Student: The target is a bacterial Activator of Hsp90 ATPase homologue 1/2-like C-terminal domain-containing protein: MSYTIKHLLHIKSSIDDVFDALTDIQKLQKWYTSETSGESKLNGNINFKFGEIDFKIQITEYEKNKKITWECVDTSLEALIGQKYTYELDENSDKTRVRYSQSAFEDQDDFYANMNYSIGKYLESLRQFCQSGVSEGFGNDGYRS

The starting antibody Fv, numbered sequentially along each chain, is: VH: QVQLQESGPGLVKPSETLSLTCTVSGFISKSRMAHWVRQAPGKGLEWLGVIIFVEFSSYNTPFTSRLTISVDTSKNQFSLKLSSVTAADTAVYYCARPEKHGFQHWGQGTLVTVSS VL: EIVLTQSPDFQSVTPKEKVTITCRASQSVKNFVHWYQQKPDQSPKLLIKHANQPLSGIPSRFSGSGSGTDFTLTINSLEAEDAATYYCQQSSSSSKTFGQGTKLEIK

The predicted pose of the binder on its target:
């Protein structure tokens, strides 16, 4: 049995700005983690570090202003390798609606629950970054520990 | 070089709580991750759980109701508490860390005997 | 839970001979298997990570192979100091597991 984490959020920012935040390395450094590097393009690799935790993804789907999918190709948290992380965007009035999914998990155990809360925190960081320019990513001054 | 050292009482009475500390020293000044592994005398290695940062922990299923792993980042110390112990919990307890994959760093281990 | 079954449980071996230890997983663990050596009264020592990547400083006589469910640790020319218990370990799951161990003794 496999399980998927899903989140839905609304961001008071244009779809162009939100998609830029998901794909621009320097913006990822602010809302996600300060140690972000790589090539943000279809089949490109992005490397993230959260202190001693490495997390490397390949972009496997890239539809400007509509959809981006990351696939984990290597990480210190080896249970995540092979997972897919999808952001789907559309307009909802004057806001951007973001549908996030993260699959697959083996179980809905504490590992799943911890990841569910952690990604929620980072999605709020994305929202605040796009709305106000606040940098709440890991390793940034505004990071909420 | 990263060094790990376990400490705590070597004898614990049945039904009480086993409490251990792992101190991390060396280059990593703000370490926030450690695994715990134990080994009963003459037996194999058994993974108990991990803590990553203050907020993330994952425990081996048989221990989810009895085990707590925590971290004090100001002291680079990790703690293990195992409640309601029996003789089956007698083991050498190790803390361990990967650099990325596989447990490259291990403490020397501390024997805890559960006995009346 | 992913169960790792090692074979053999015990083997008495002659120095300079080739030794093969196997580890079989109850489901695919890709290549996320690691091998450890443990001598009496010592902590385990990581020999090989990700099935076939020896750590720096590990003697060249140690090698690993396999993927999916079947993994092998090979010692090509056994030395007396290799008498120890060997463990495989998987990290594919959020819950880590070890094989039951293989004890090698010198004849």
């Amino acid at each position: 049995m496999s399980y998927t984490i899903k989140h839905l959020l609304h961001i008071k920012s244009s779809i162009d700005d939100v998609f830029d935040a998901l794909t621009d390395i320097q913006k990822l450094q602010k809302w996600y983690t300060s140690e972000t590097s790589g090539e943000s393009k279809l089949n490109g690799n992005i490397n993230f570090k959260f202190g001693e935790i490495d997390f490397k993804i390949q972009i496997t789907e890239y539809e400007k202003n509509k959809k981006i999918t990351w696939e984990c190709v290597d990480t210190s948290l080896e249970a995540l390798i092979g997972q897919k992380y999808t952001y789907e965007l559309d307009e909802n009035s004057d806001k951007t609606r973001v549908r996030y999914s993260q699959s697959a998990f083996e179980d809905q155990d504490d590992f799943y629950a911890n990841m569910n809360y952690s990604i929620g925190k980072y999605l709020e960081s994305l929202r605040q970054f796009c709305q106000s320019g606040v940098s709440e990513g890991f390793g940034n001054d505004g990071y909420r520990s | 070089q990263v060094q790990l050292q376990e400490s705590g009482p070597g004898l614990v009475k049945p039904s009480e709580t086993l409490s251990l500390t792992c101190t991390v020293s060396g280059f990593i000044s703000k370490s926030r991750m450690a695994h715990w592994v134990r080994q009963a005398p003459g037996k194999g290695l058994e993974w108990l759980g991990v803590i990553i940062f203050v907020e993330f922990s994952s425990y081996n299923t048989p221990f989810t109701s009895r085990l707590t792993i925590s971290v004090d980042t100001s002291k680079n110390q990790f703690s293990l508490k195992l409640s309601s112990v029996t003789a089956a919990d007698t083991a050498v307890y190790y803390c361990a860390r990967p650099e990325k994959h596989g447990f490259q760093h291990w403490g020397q281990g501390t024997l805890v005997t559960v006995s009346s | 839970e992913i169960v790792l079954t090692q074979s053999p449980d015990f083997q008495s071996v002659t120095p300079k001979e080739k030794v093969t230890i196997t580890c079989r997983a109850s489901q695919s663990v890709k290549n996320f298997v690691h091998w450890y050596q443990q001598k009496p009264d010592q902590s385990p020592k990581l020999l090989i990570k990700h099935a076939n990547q020896p750590l720096s400083g590990i003697p060249s006589r140690f090698s690993g192979s396999g993927s999916g469910t079947d993994f092998t640790l090979t010692i090509n020319s056994l030395e007396a100091e290799d008498a120890a218990t060997y463990y495989c370990q998987q990290s594919s799951s959020s819950s880590k597991t070890f094989g039951q161990g293989t004890k090698l003794e010198i004849k």

Tutor: Every structure and binding outcome here is a computer prediction, with nothing measured.

Student: What does VL S92A do?

Tutor: VL Ser92 only grazes the target's Glu78, Ala79 and Glu106. The mutation is predicted to be tolerated, without a gain, so the starting design remains our baseline. Alanine still brushes the first two, which suggests the hydroxyl contributes little.

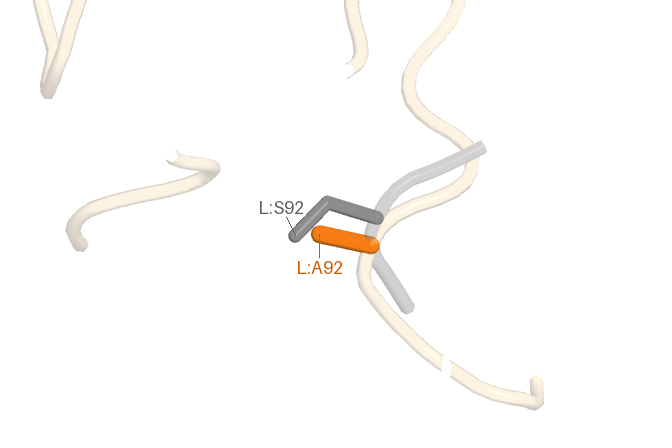
VL S92A is shown with the old side chain gray and the new one orange; target residues, blue in other close-ups, are too distant to appear. Dashes in these pictures mark polar contacts in a single prediction; the discussion ignores those that don't recur across predictions.

Student: How about tyrosine there, VL S92Y, together with VL H50Y?

Tutor: VL His50 hydrogen-bonds to target Glu78, which VL Ser92 touches lightly. Predicted affinity is far lower, and the baseline stays. No reliable pose emerges. Losing the histidine's bond or crowding the site with large rings could be responsible, but the mutations can't be separated.

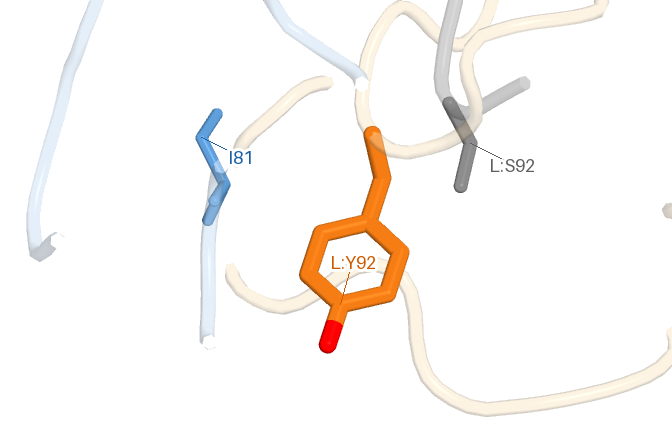
VL S92Y is shown beside target Ile81.

Student: What happens with the charge reversal VH E55K?

Tutor: VH Glu55 forms a salt bridge with target Lys121. Computed binding goes down sharply, so the variant is dropped. Its placement is too uncertain to give contacts, though the likely cause is that attraction to Lys121 becomes repulsion.

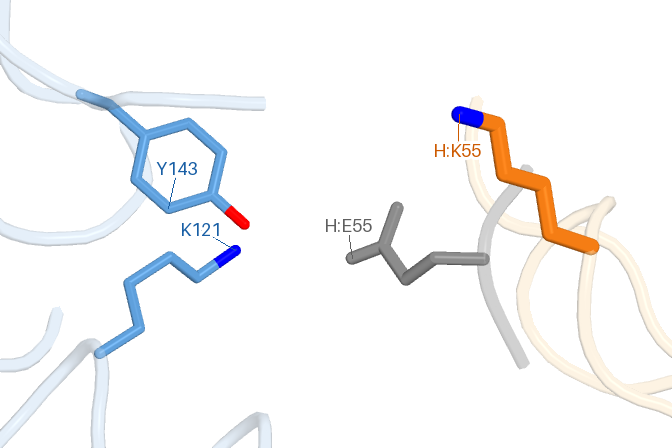
VH E55K is shown with target Lys121 and Tyr143.

Student: And VH K100Y combined with VL S91R?

Tutor: VH Lys100, in CDR-H3, makes salt bridges to target Asp54 and Asp74, while VL Ser91, in CDR-L3, rests against target Glu78 and hydrogen-bonds to it. The pair comes out far behind in the prediction and is discarded. Without a dependable structure, I can only infer that losing the positive charge beside the aspartates, squeezing arginine into a serine's space, or both, disrupts the fit.

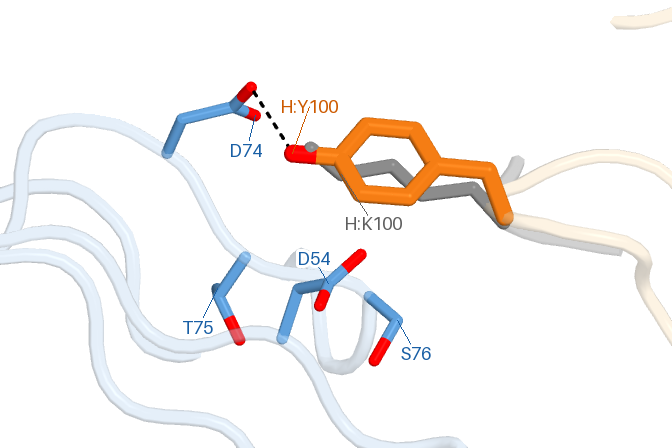
VH K100Y appears with target Asp54, Asp74, Thr75 and Ser76.

Student: How does VL H34R fare?

Tutor: VL His34, in CDR-L1, just reaches target Glu78. Predicted affinity is lower, so histidine stays. Arginine does form a salt bridge with Glu78, and VH Met33 gains packing against target Ile53, so the contacts don't explain the loss. Perhaps accommodating a long, charged side chain costs more than the bridge returns.

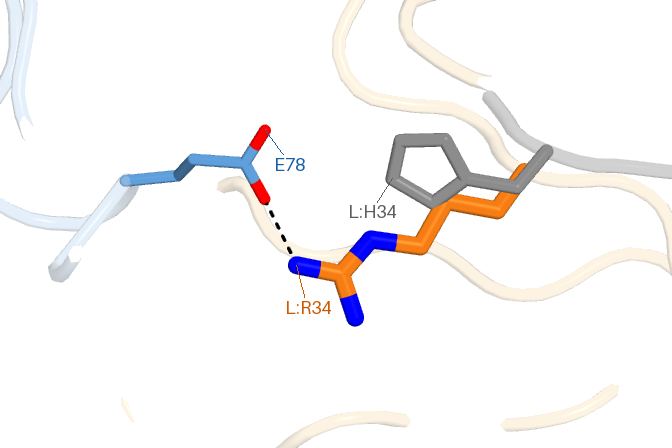
VL H34R is drawn next to target Glu78.

Student: What about VH F53W with VL S94A?

Tutor: VH Phe53, in CDR-H2, lies against the target's hydrophobic Phe50, Ile53 and Phe138, and VL Ser94 leans on target Phe111. Computed binding is about the same, leaving the baseline in place. Both replacements keep those partners, so the larger ring seems to add little, and the serine's hydroxyl looks dispensable.

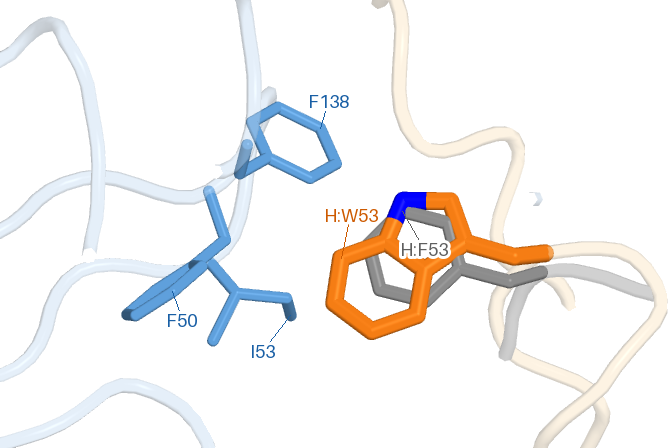
VH F53W is shown among target Phe50, Ile53 and Phe138.

Student: Suppose the mutations are VL K30N and VL S94R?

Tutor: VL Lys30 donates a hydrogen bond to the backbone of target Ile81, and VL Ser94 has its contact with target Phe111. This variant is predicted to be severely damaging and is set aside. The complex can't be modelled with confidence. Asparagine may be too short for the backbone bond, or arginine too bulky beside Phe111.

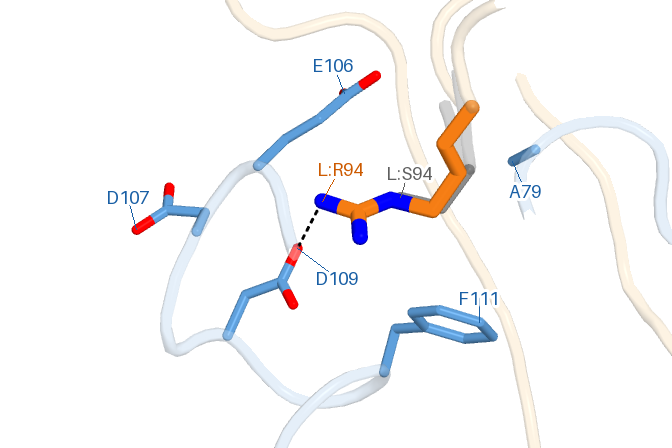
VL S94R appears with target Ala79, Glu106, Asp107, Asp109 and Phe111.

Student: What does the prediction say about VH S58Y?

Tutor: VH Ser58, in CDR-H2, makes only glancing contact with target Phe111. Predicted affinity is higher, and this variant becomes the baseline. Tyrosine packs against Asp110 and Phe111 on a target helix, while VH Met33 picks up target Ile53. The ring probably covers surface that serine is too small to reach.

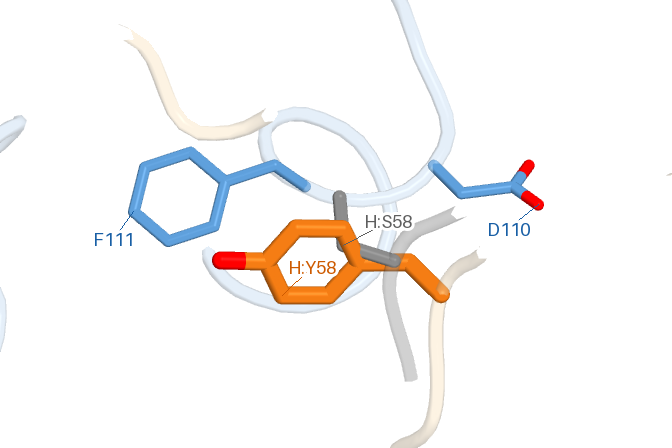
VH S58Y is shown with target Asp110 and Phe111.

Student: On that baseline, what does VH F53L do?

Tutor: VH Phe53 sits on the patch of target Phe50, Ile53 and Phe138. The variant comes out level in the prediction, so phenylalanine is retained. Leucine touches the same residues, as tryptophan does, suggesting that this patch accepts hydrophobic side chains of several shapes, aromatic or not.

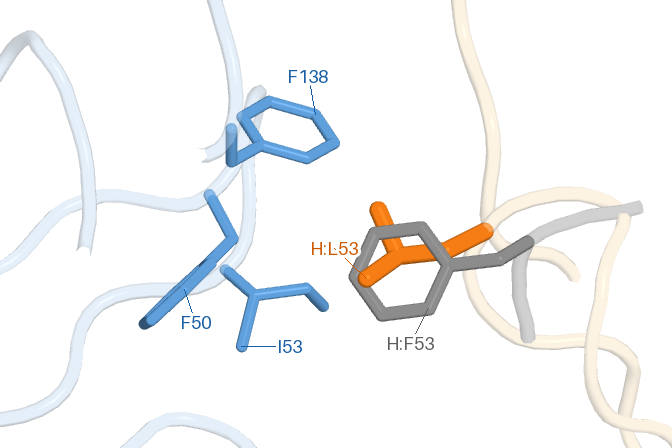
VH F53L is drawn with target Phe50, Ile53 and Phe138.

Student: And VL S91A?

Tutor: VL Ser91 both packs against target Glu78 and hydrogen-bonds to it. Computed binding goes up, and the mutation joins VH S58Y in the baseline. Alanine keeps the packing and gives up the bond. VL His34 now hydrogen-bonds to Glu78, while VH His101 trades its bond with Glu78 for one to the backbone of target Thr75. Removing the hydroxyl may let the surrounding polar groups settle into a more favorable arrangement.

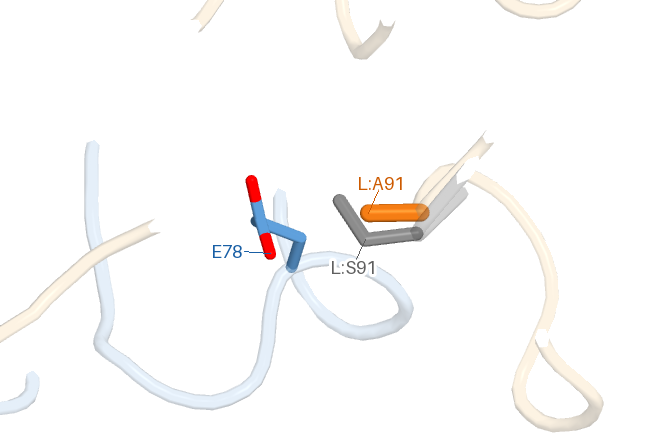
VL S91A is shown beside target Glu78.

Student: What comes of VH E55D plus VL S95R?

Tutor: In the current baseline, VH Glu55 merely skims target Asn114, and VL Ser95, in CDR-L3, has no consistent target partner. The pair is predicted to be advantageous, and both are carried forward. Aspartate still only skims Asn114, whereas arginine forms salt bridges with Asp107 and Asp109 in a target loop. VH Met33 loses its packing against target Glu52. The new bridges plausibly explain the gain, although neither mutation is tested alone.

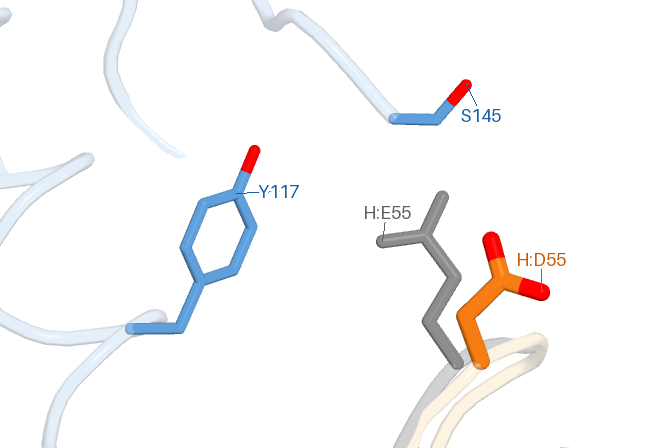
VH E55D appears with target Tyr117 and Ser145.

Student: How do VH S31G and VH R32Y behave together?

Tutor: In CDR-H1, VH Ser31 brushes target Glu52, and VH Arg32 hydrogen-bonds to it through its own backbone. Predicted affinity is essentially unchanged, and neither is kept. Glycine makes a backbone-to-backbone bond with Glu52, while tyrosine only grazes target Glu52 and Ile53. VH Lys30 gains packing against target Phe138, and VH Met33 against target Ser76 and Leu77. However, Met33 loses its backbone bond to Glu52, and VH Phe56 its packing against target Phe111. The gains and losses seem to cancel.

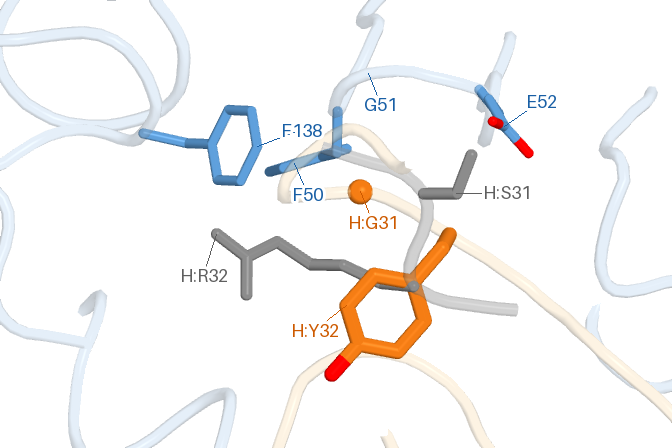
VH S31G and VH R32Y are shown with target Phe50, Gly51, Glu52 and Phe138, with the old binder overlaid on the new pose.

Student: What about VH S57A?

Tutor: The backbone of VH Ser57 hydrogen-bonds to target Asn114. Computed binding holds steady, and so does the baseline. Alanine makes the same bond, presumably because a main-chain contact doesn't need the hydroxyl.

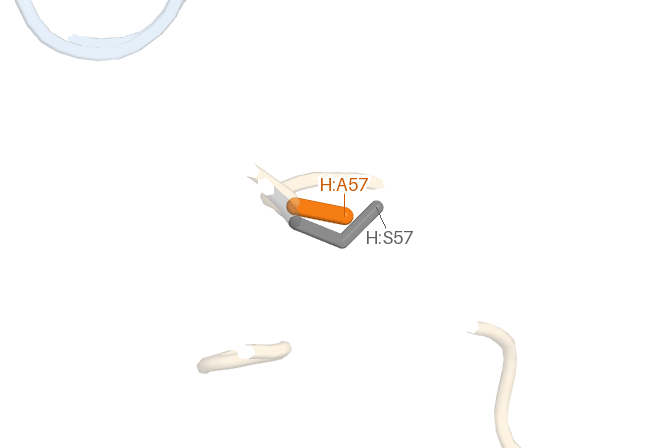
VH S57A is shown with no target residue near enough to draw.

Student: And VH S31G by itself?

Tutor: VH Ser31 again starts in light contact with target Glu52. The mutation is predicted to be neutral and isn't adopted. Glycine lightly touches the target from Phe50 through Ile53, and at Phe138. VL Ser93 gains a hydrogen bond to target Glu106, while VH Arg32 loses its backbone bond to Glu52, apparently an even exchange.

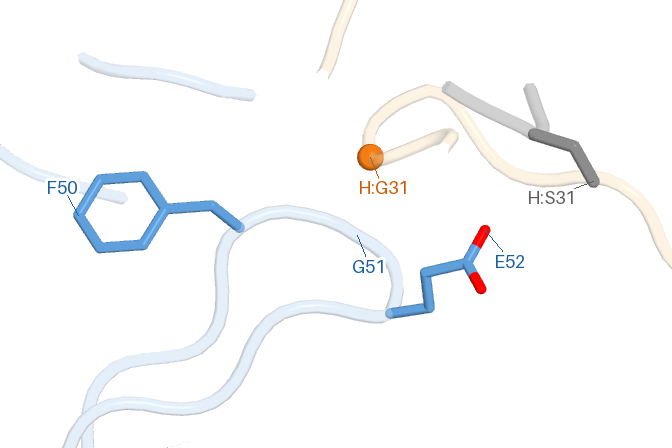
VH S31G is shown with target Phe50, Gly51 and Glu52, with the old binder superimposed on the new pose.

Student: Which design is best overall?

Tutor: The one carrying VH E55D, VH S58Y, VL S91A and VL S95R. It comes out far ahead of the start in the prediction, with a confidently modelled interface: VH: QVQLQESGPGLVKPSETLSLTCTVSGFISKSRMAHWVRQAPGKGLEWLGVIIFVDFSYYNTPFTSRLTISVDTSKNQFSLKLSSVTAADTAVYYCARPEKHGFQHWGQGTLVTVSS VL: EIVLTQSPDFQSVTPKEKVTITCRASQSVKNFVHWYQQKPDQSPKLLIKHANQPLSGIPSRFSGSGSGTDFTLTINSLEAEDAATYYCQQASSSRKTFGQGTKLEIK

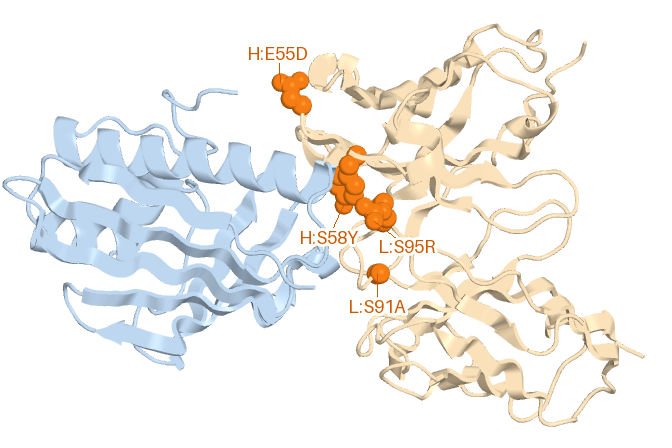
The whole final complex is shown with the target pale blue, the binder pale orange and the side chains that differ from the start as orange spheres.

Student: So what does this target want from a binder?

Tutor: The predictions favor hydrophobic packing from CDR-H2. VH Ile52 meets target Ile53 and Leu77, VH Phe53 meets target Phe50 and Phe138, and the rings of VH Phe56 and Tyr58 cover the helix around target Phe111. Leucine or tryptophan also serves at VH position 53.

They also favor positive side chains facing the target's acidic ones: VH Arg97 at Glu52, VH Lys100 at Asp74, and VL Arg95 at Asp107 and Asp109. Target Glu78, however, is best served by VL His34, VL His50 and VH His101, with a small alanine at VL position 91. Backbone bonds from VH Arg32, Met33 and Ser57, and the contacts of VL Lys30 and Phe32 with target Ile81, round out the interface.

The predictions argue against arginine at VL position 34 and lysine at VH position 55, where an acidic residue is preferred. With less certainty, because those mutations come in pairs, they favor keeping VL positions 91, 92 and 94 small and preserving VL Lys30, VL His50 and VH Lys100.